Side-chain replacements in a minibinder against a bacterial heme-binding protein

A tryptophan on a helix of the target, a bacterial heme-binding protein, marks a site that also holds two phenylalanines and a pair of loop arginines. The binder is a helical minibinder of 91 residues. All structures and effects on binding described here are computed predictions, not measurements.

Target sequence: MRFLTSSTLALLLMTTSHSYAESRPFLTAADALNGLQGCYKMAEKNGWNLAITIIDRGANTVSSLRMDNALSAASTGAELKAQTALAWGSSTSRVAEIVKKKPEFNQFPGLLPIAGGEPITAPDGTLIGAVGVAGGLTLHDQECAKAAVAAMQ

Starting binder: MEEYRRLVKEMERIIDEAEEKGLSPEEIVERLEELRKKLEKAVEKDPDSSPLLRLREFIKLLIKGAEKLSAKALKVIVDAAIEVHERALSQ

Structure prediction before any mutation:
């Protein structure tokens, strides 16, 4: 009887080891570098001059890049789009659709509801950060932000 | 998730009361700061909760907004944020 209970316990321990709470990853520096590279390569190929900001789930900048010919205002825009995507948990193009024609949002601080911000999620859907891109047409900013996210996966 | 929904309801209640009773910006900020502190404690207990993390970042912005926006404006903003956050939960 004692040996049967020991074997049963070992099987239970083996099955529970797949259920670690640590399955919710965080954004690493390596991820953030890969994200910069993904957008940067796309922007270079297309002749876009963009700023890119990648923040973690606490809204701390992990990486940023301003391309040589991007205006400094693009850096501020990228930061605001990243913060918007993080705080709203959605692409900033989606936030733009929801707040469309609501003048109450005109003075709401820290909101830039314009395409170019994308949330970063782990494979299990956990929010781990956000990307913001600015300096080009908003469609191009959005495509670059998506390329940055894709490069992290 | 139960804690996230409680804190969202509390946020809504603060804004609804602010509109109904005409609370001053200072009173609204004070109540939202109390909520932010509860939310920080909730995040400490569940640091990987995406709903709690999103709400924490939103509450920080809402407090800044409360310094200069009317309670009516804040309600429009809160209602929109809840819609966005609820859609993110369903993805």
């Amino acid at each position: 009887m004692r040996f049967l209970t020991s074997s049963t316990l070992a099987l239970l321990l083996m099955t529970t080891s797949h259920s670690y709470a640590e399955s919710r990853p965080f954004l690493t520096a390596a991820d953030a570098l890969n994200g910069l590279q993904g957008c940067y390569k796309m922007a270079e190929k297309n002749g876009w001059n963009l700023a890119i900001t990648i923040i973690d789930r606490g809204a701390n900048t992990v990486s940023s890049l301003r391309m040589d010919n991007a205006l400094s205002a693009a850096s501020t825009g990228a930061e605001l789009k990243a913060q918007t995507a993080l705080a709203w948990g959605s692409s900033t193009s989606r936030v733009a659709e929801i707040v469309k024609k609501k003048p109450e949002f005109n003075q709401f601080p820290g909101l830039l509801p314009i395409a170019g911000g994308e949330p970063i999620t782990a494979p299990d859907g956990t929010l781990i950060g956000a990307v913001g891109v600015a300096g080009g047409l908003t469609l191009h900013d959005q495509e670059c932000a998506k390329a940055a996210v894709a490069a992290m996966q | 998730m139960e804690e996230y929904r409680r804190l969202v309801k509390e946020m809504e209640r603060i804004i609804d009361e602010a509109e109904e009773k005409g609370l001053s910006p200072e009173e609204i900020v004070e109540r939202l700061e109390e909520l932010r502190k509860k939310l920080e404690k909730a995040v400490e207990k569940d640091p990987d909760s995406s709903p709690l993390l999103r709400l924490r970042e939103f509450i920080k912005l809402l407090i800044k907004g409360a310094e200069k926006l009317s309670a009516k404006a804040l309600k429009v903003i809160v209602d929109a944020a809840i819609e966005v956050h609820e859609r993110a939960l369903s993805q």

At the start, binder helices 3 and 4 lie against target W88, F105 and F108, and the loop before helix 3 meets target R24 and R57. Each step makes one or two replacements in the best design so far and is compared with it.

The first step, A80->I, changes a helix 4 alanine that rests on target F105. Computed binding goes down. The variant has no reliable placement on the target, possibly because a branched side chain needs more room than the alanine occupies.

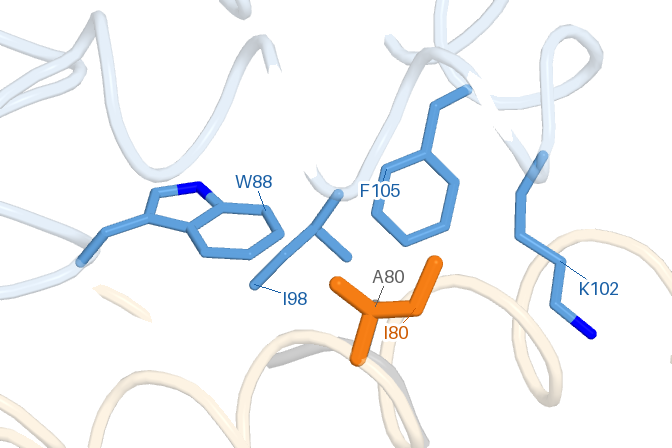
Binder A80->I, with the old side chain in gray, the new one in orange and target W88, I98, K102 and F105 in blue. Dashes in these pictures mark polar contacts in a single prediction; the description keeps to bonds found in a majority of the models.

R54->K replaces a helix 3 arginine lying against target G89 and L127. Computed binding drops, and the complex becomes uncertain. Lysine keeps the charge, so arginine's reach or flat guanidinium group may be what matters.

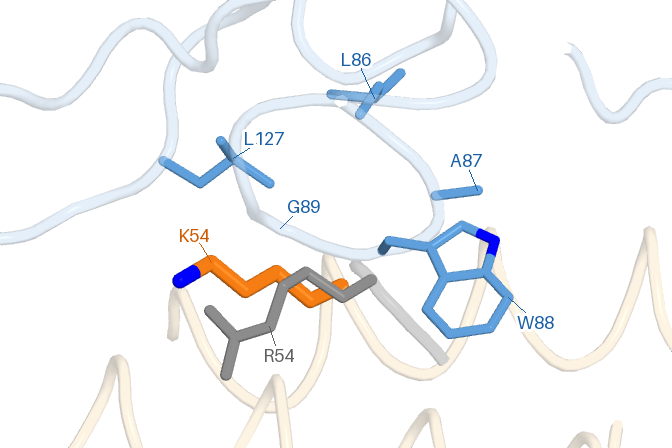
R54->K beside target L86, A87, W88, G89 and L127.

S49->N and A80->Y pair a loop serine that has no steady target contact with the alanine on target F105. Together they lower computed binding, leaving no dependable pose. Bulk at position 80 is a plausible cause, though the step does not separate the two.

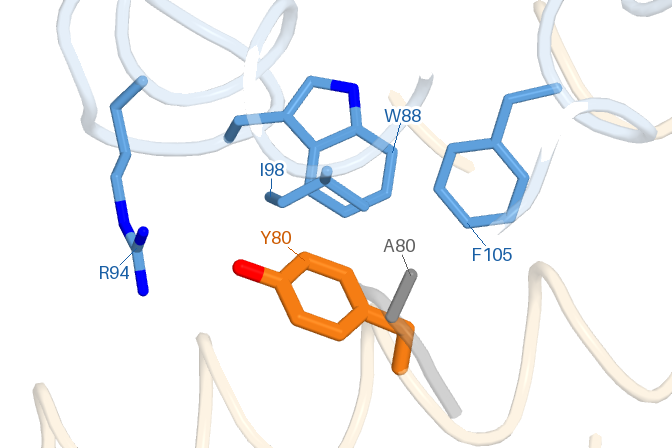
A80->Y with target W88, R94, I98 and F105.

R54->L and G65->D both fall in helix 3, where the arginine touches target G89 and L127 and the glycine grazes F108 and P109. Computed binding goes down, with no clear bound arrangement. Losing the arginine or placing a carboxylate by nonpolar rings could each be responsible.

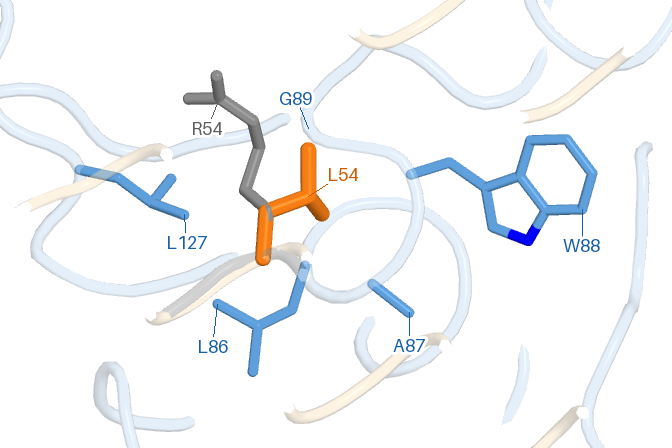
R54->L, laid onto the earlier design's pose, near target L86, A87, W88, G89 and L127.

A81->S adds a hydroxyl to a helix 4 alanine packed against target W88. The result is lower computed binding. No trustworthy pose emerges, so contacts cannot explain the loss.

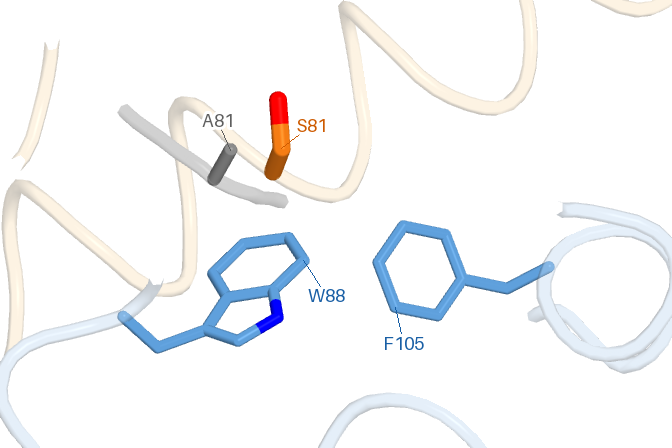
A81->S next to target W88 and F105.

L61->Y exchanges a helix 3 leucine that sits on target F108. Computed binding falls, and the binder's position is unresolved. A longer, rigid ring with a polar tip may fit this nonpolar contact poorly.

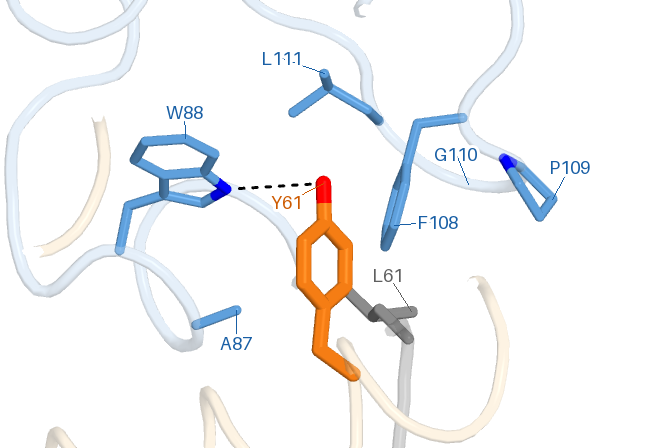
L61->Y among target A87, W88, F108, P109 and L111.

I77->L alters a helix 4 residue touching target E104, F105 and F108. Computed binding goes down, without a settled pose. The two side chains are isomers, which suggests that shape matters here beyond hydrophobicity.

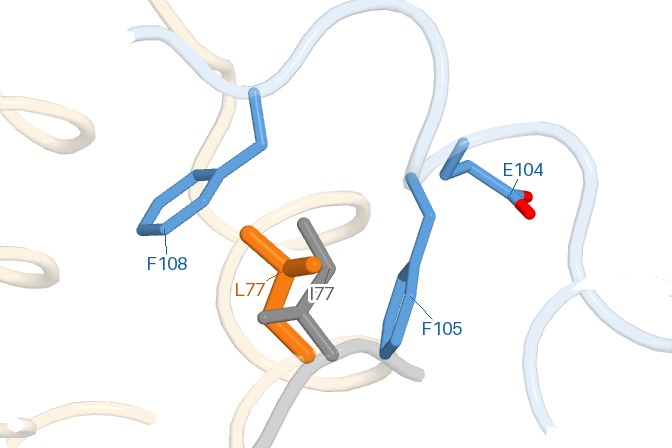
I77->L facing target E104, F105 and F108.

H85->W replaces a helix 4 histidine that packs against target W88 and hydrogen-bonds to the A87 backbone. Computed binding goes up, and the replacement is carried forward. The new tryptophan lies against target W88 and hydrogen-bonds to that residue's backbone. Binder A80 also gains contact with W88, while binder I77 loses target E104. The broader ring probably covers the target tryptophan better while still offering an NH donor.

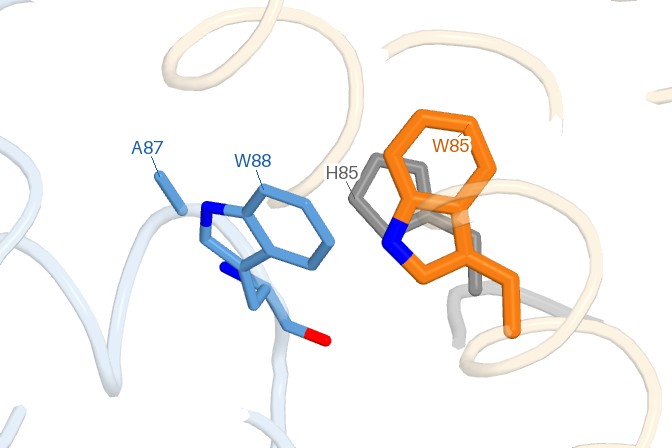
H85->W with target A87 and W88.

A80->Y is next made alone, at an alanine now touching both target W88 and F105. Computed binding goes down sharply, and no credible pose remains. As with isoleucine, the likely problem is crowding where helix 4 approaches the target's rings.

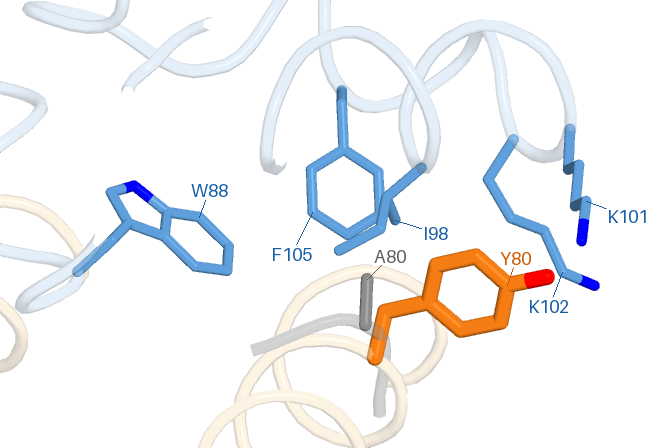
A80->Y amid target W88, I98, K101, K102 and F105.

G65->I puts a side chain on the helix 3 glycine that lightly brushes target F108 and P109. A large fall in computed binding follows, and the binder cannot be placed reliably. Both this and the earlier aspartate variant are consistent with a shortage of space.

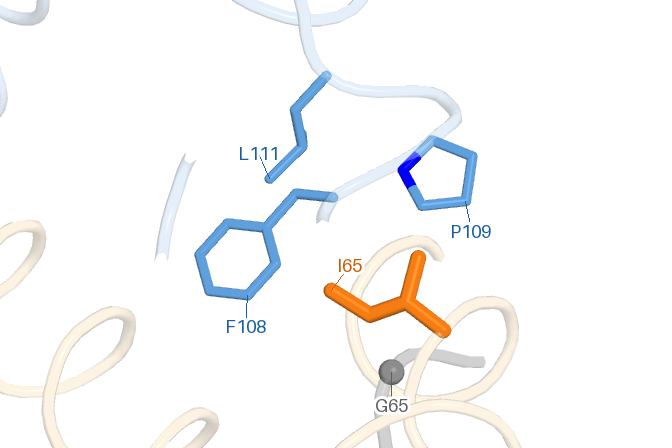
G65->I near target F108, P109 and L111.

S50->R changes a serine at the start of helix 3 that touches target L127 and hydrogen-bonds to the backbone of G125 and L127. Computed binding decreases. Arginine keeps the L127 packing but neither hydrogen bond, and binder R87 loses its packing against target R94. A short hydroxyl seems better suited to this stretch of backbone.

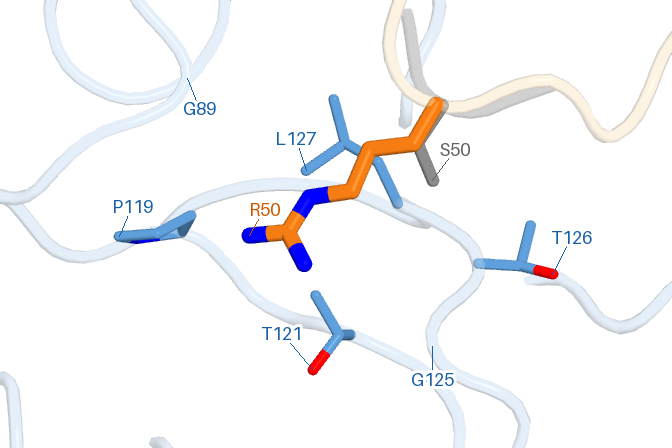
S50->R by target G89, G125, T126 and L127.

E57->H replaces a helix 3 glutamate resting against target L86 and A87. Computed binding rises, making this the best design so far. Histidine keeps both contacts, adds target A59 and Q83, and hydrogen-bonds to the Q83 backbone. A ring able to donate a hydrogen bond probably suits this uncharged patch better than a carboxylate.

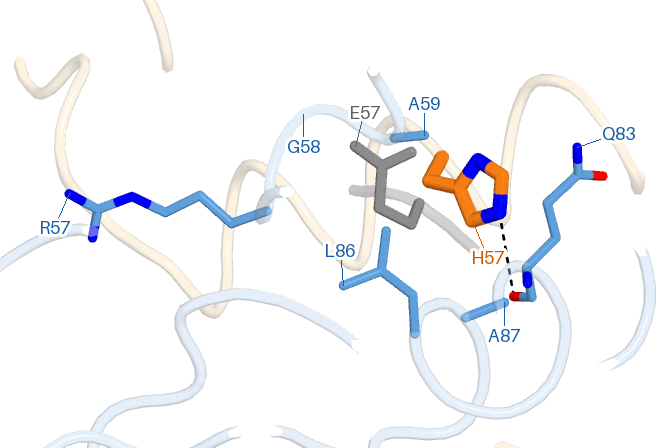
E57->H with target R57, G58, A59, Q83, L86 and A87.

D48->L changes a loop aspartate that forms a salt bridge and a backbone hydrogen bond with target R57. Computed binding goes up, and the leucine is kept. It packs against target R24, and its backbone bonds to both R24 and R57. Binder D46 gains a salt bridge with R24, although binder H57 and F58 lose contact with target L86 and W88, respectively. The added hold on R24 may outweigh these losses and that of the old salt bridge.

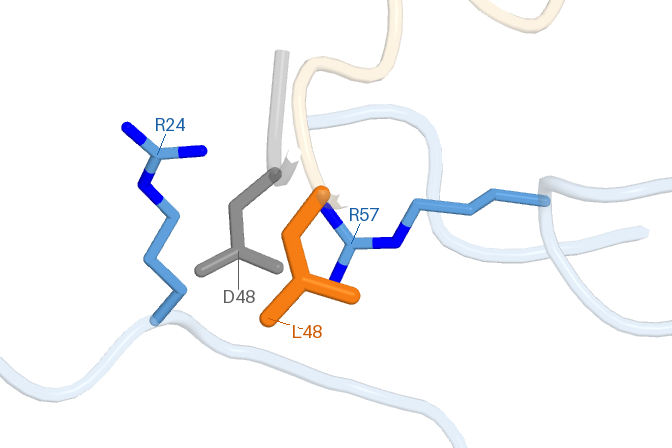
D48->L beside target R24 and R57.

S49->N and R54->I change a loop serine that skims target R24 and the arginine now resting on target A87. Computed binding drops steeply. N49 remains marginal, while I54 touches target L86, A87 and L127. Binder W85 gains packing against target W88, but binder L48 loses its hydrogen bond to R24 and binder H57 its packing against Q83. Every variant lacking R54 fares worse, which points to that replacement without proving it.

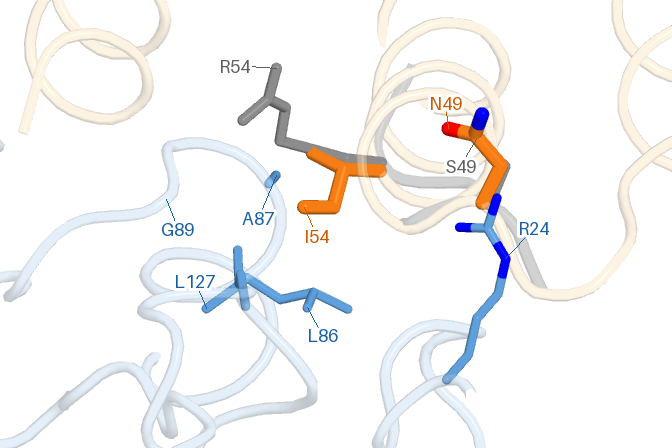
R54->I and S49->N with target R24, L86, A87, G89 and L127.

S49->N is then combined with A81->S, changing the serine near target R24 and the alanine on target W88. Computed binding goes up, and both replacements stay. N49 still hardly reaches R24, whereas S81 keeps the W88 packing and adds a hydrogen bond to it. Binder H57 regains target L86, and binder A80 loses W88. The new bond is a plausible cause, but A81->S alone lowered computed binding in the starting design, so any benefit may depend on N49 or on intervening replacements such as H85->W.

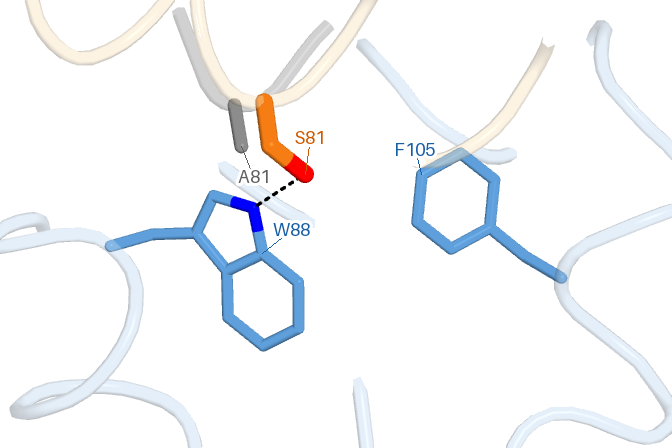
A81->S alongside target W88 and F105.

I77->Y replaces the isoleucine that contacts target E104, F105 and F108 in the best design so far. Computed binding goes far down, with no well-defined complex. Tyrosine is probably too large for a spot that did not accept leucine's shape either.

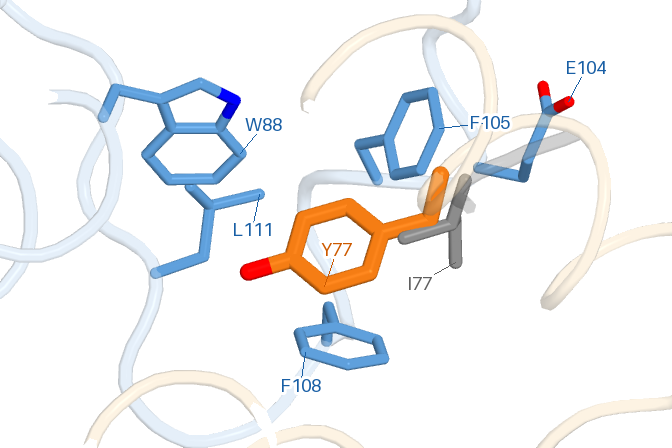
I77->Y among target W88, E104, F105, F108 and L111.

R56->Y and I77->V alter a helix 3 arginine that just reaches target G58 and the same isoleucine on E104, F105 and F108. The loss in computed binding is large. V77 keeps those partners, and Y56 makes no steady contact. In the binder's loop, D46 loses its salt bridge to target R24, and L48 leaves target R57 and touches P25. Binder P47 and H57 form new hydrogen bonds with target R57. This rearrangement may explain the loss, but it cannot be assigned to either replacement.

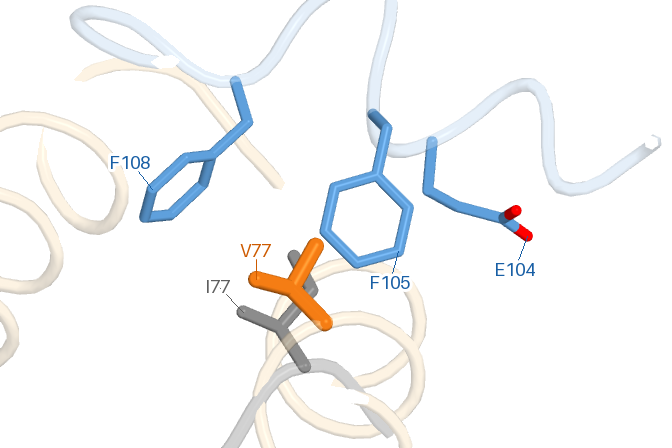
I77->V against target E104, F105 and F108.

The best design overall carries D48->L, S49->N, E57->H, A81->S and H85->W, and its computed binding is far above that of the start.

Final binder: MEEYRRLVKEMERIIDEAEEKGLSPEEIVERLEELRKKLEKAVEKDPLNSPLLRLRHFIKLLIKGAEKLSAKALKVIVDASIEVWERALSQ

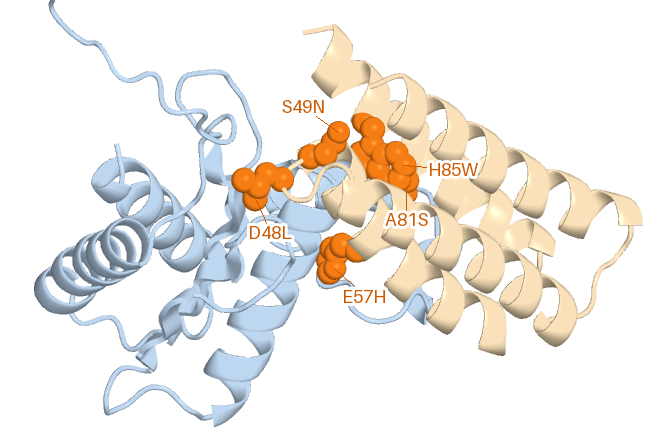
The whole final complex, with the target in pale blue, the binder in pale orange and side chains that differ from the start as orange spheres.

The predictions favor a binder that fits closely around target W88, F105 and F108. At W88 they favor tryptophan at binder position 85, which in the final complex also hydrogen-bonds to the target A87 backbone, and a small residue at 81, where serine is favored only in the later design with N49. The phenylalanines are best met by leucine at binder position 61, isoleucine at 77, alanine at 80 and glycine at 65. Elsewhere, the preferred binder residues are histidine at 57 for the target Q83 backbone, serine at 50 for the L127 backbone, arginine at 54, and leucine at 48 with aspartate at 46 for the target's loop arginines.

The changes to avoid, by the same predictions, are bulk at binder positions 65 and 80, tyrosine at 61, a different shape at 77, arginine in place of S50, and removal of R54, even in favor of lysine.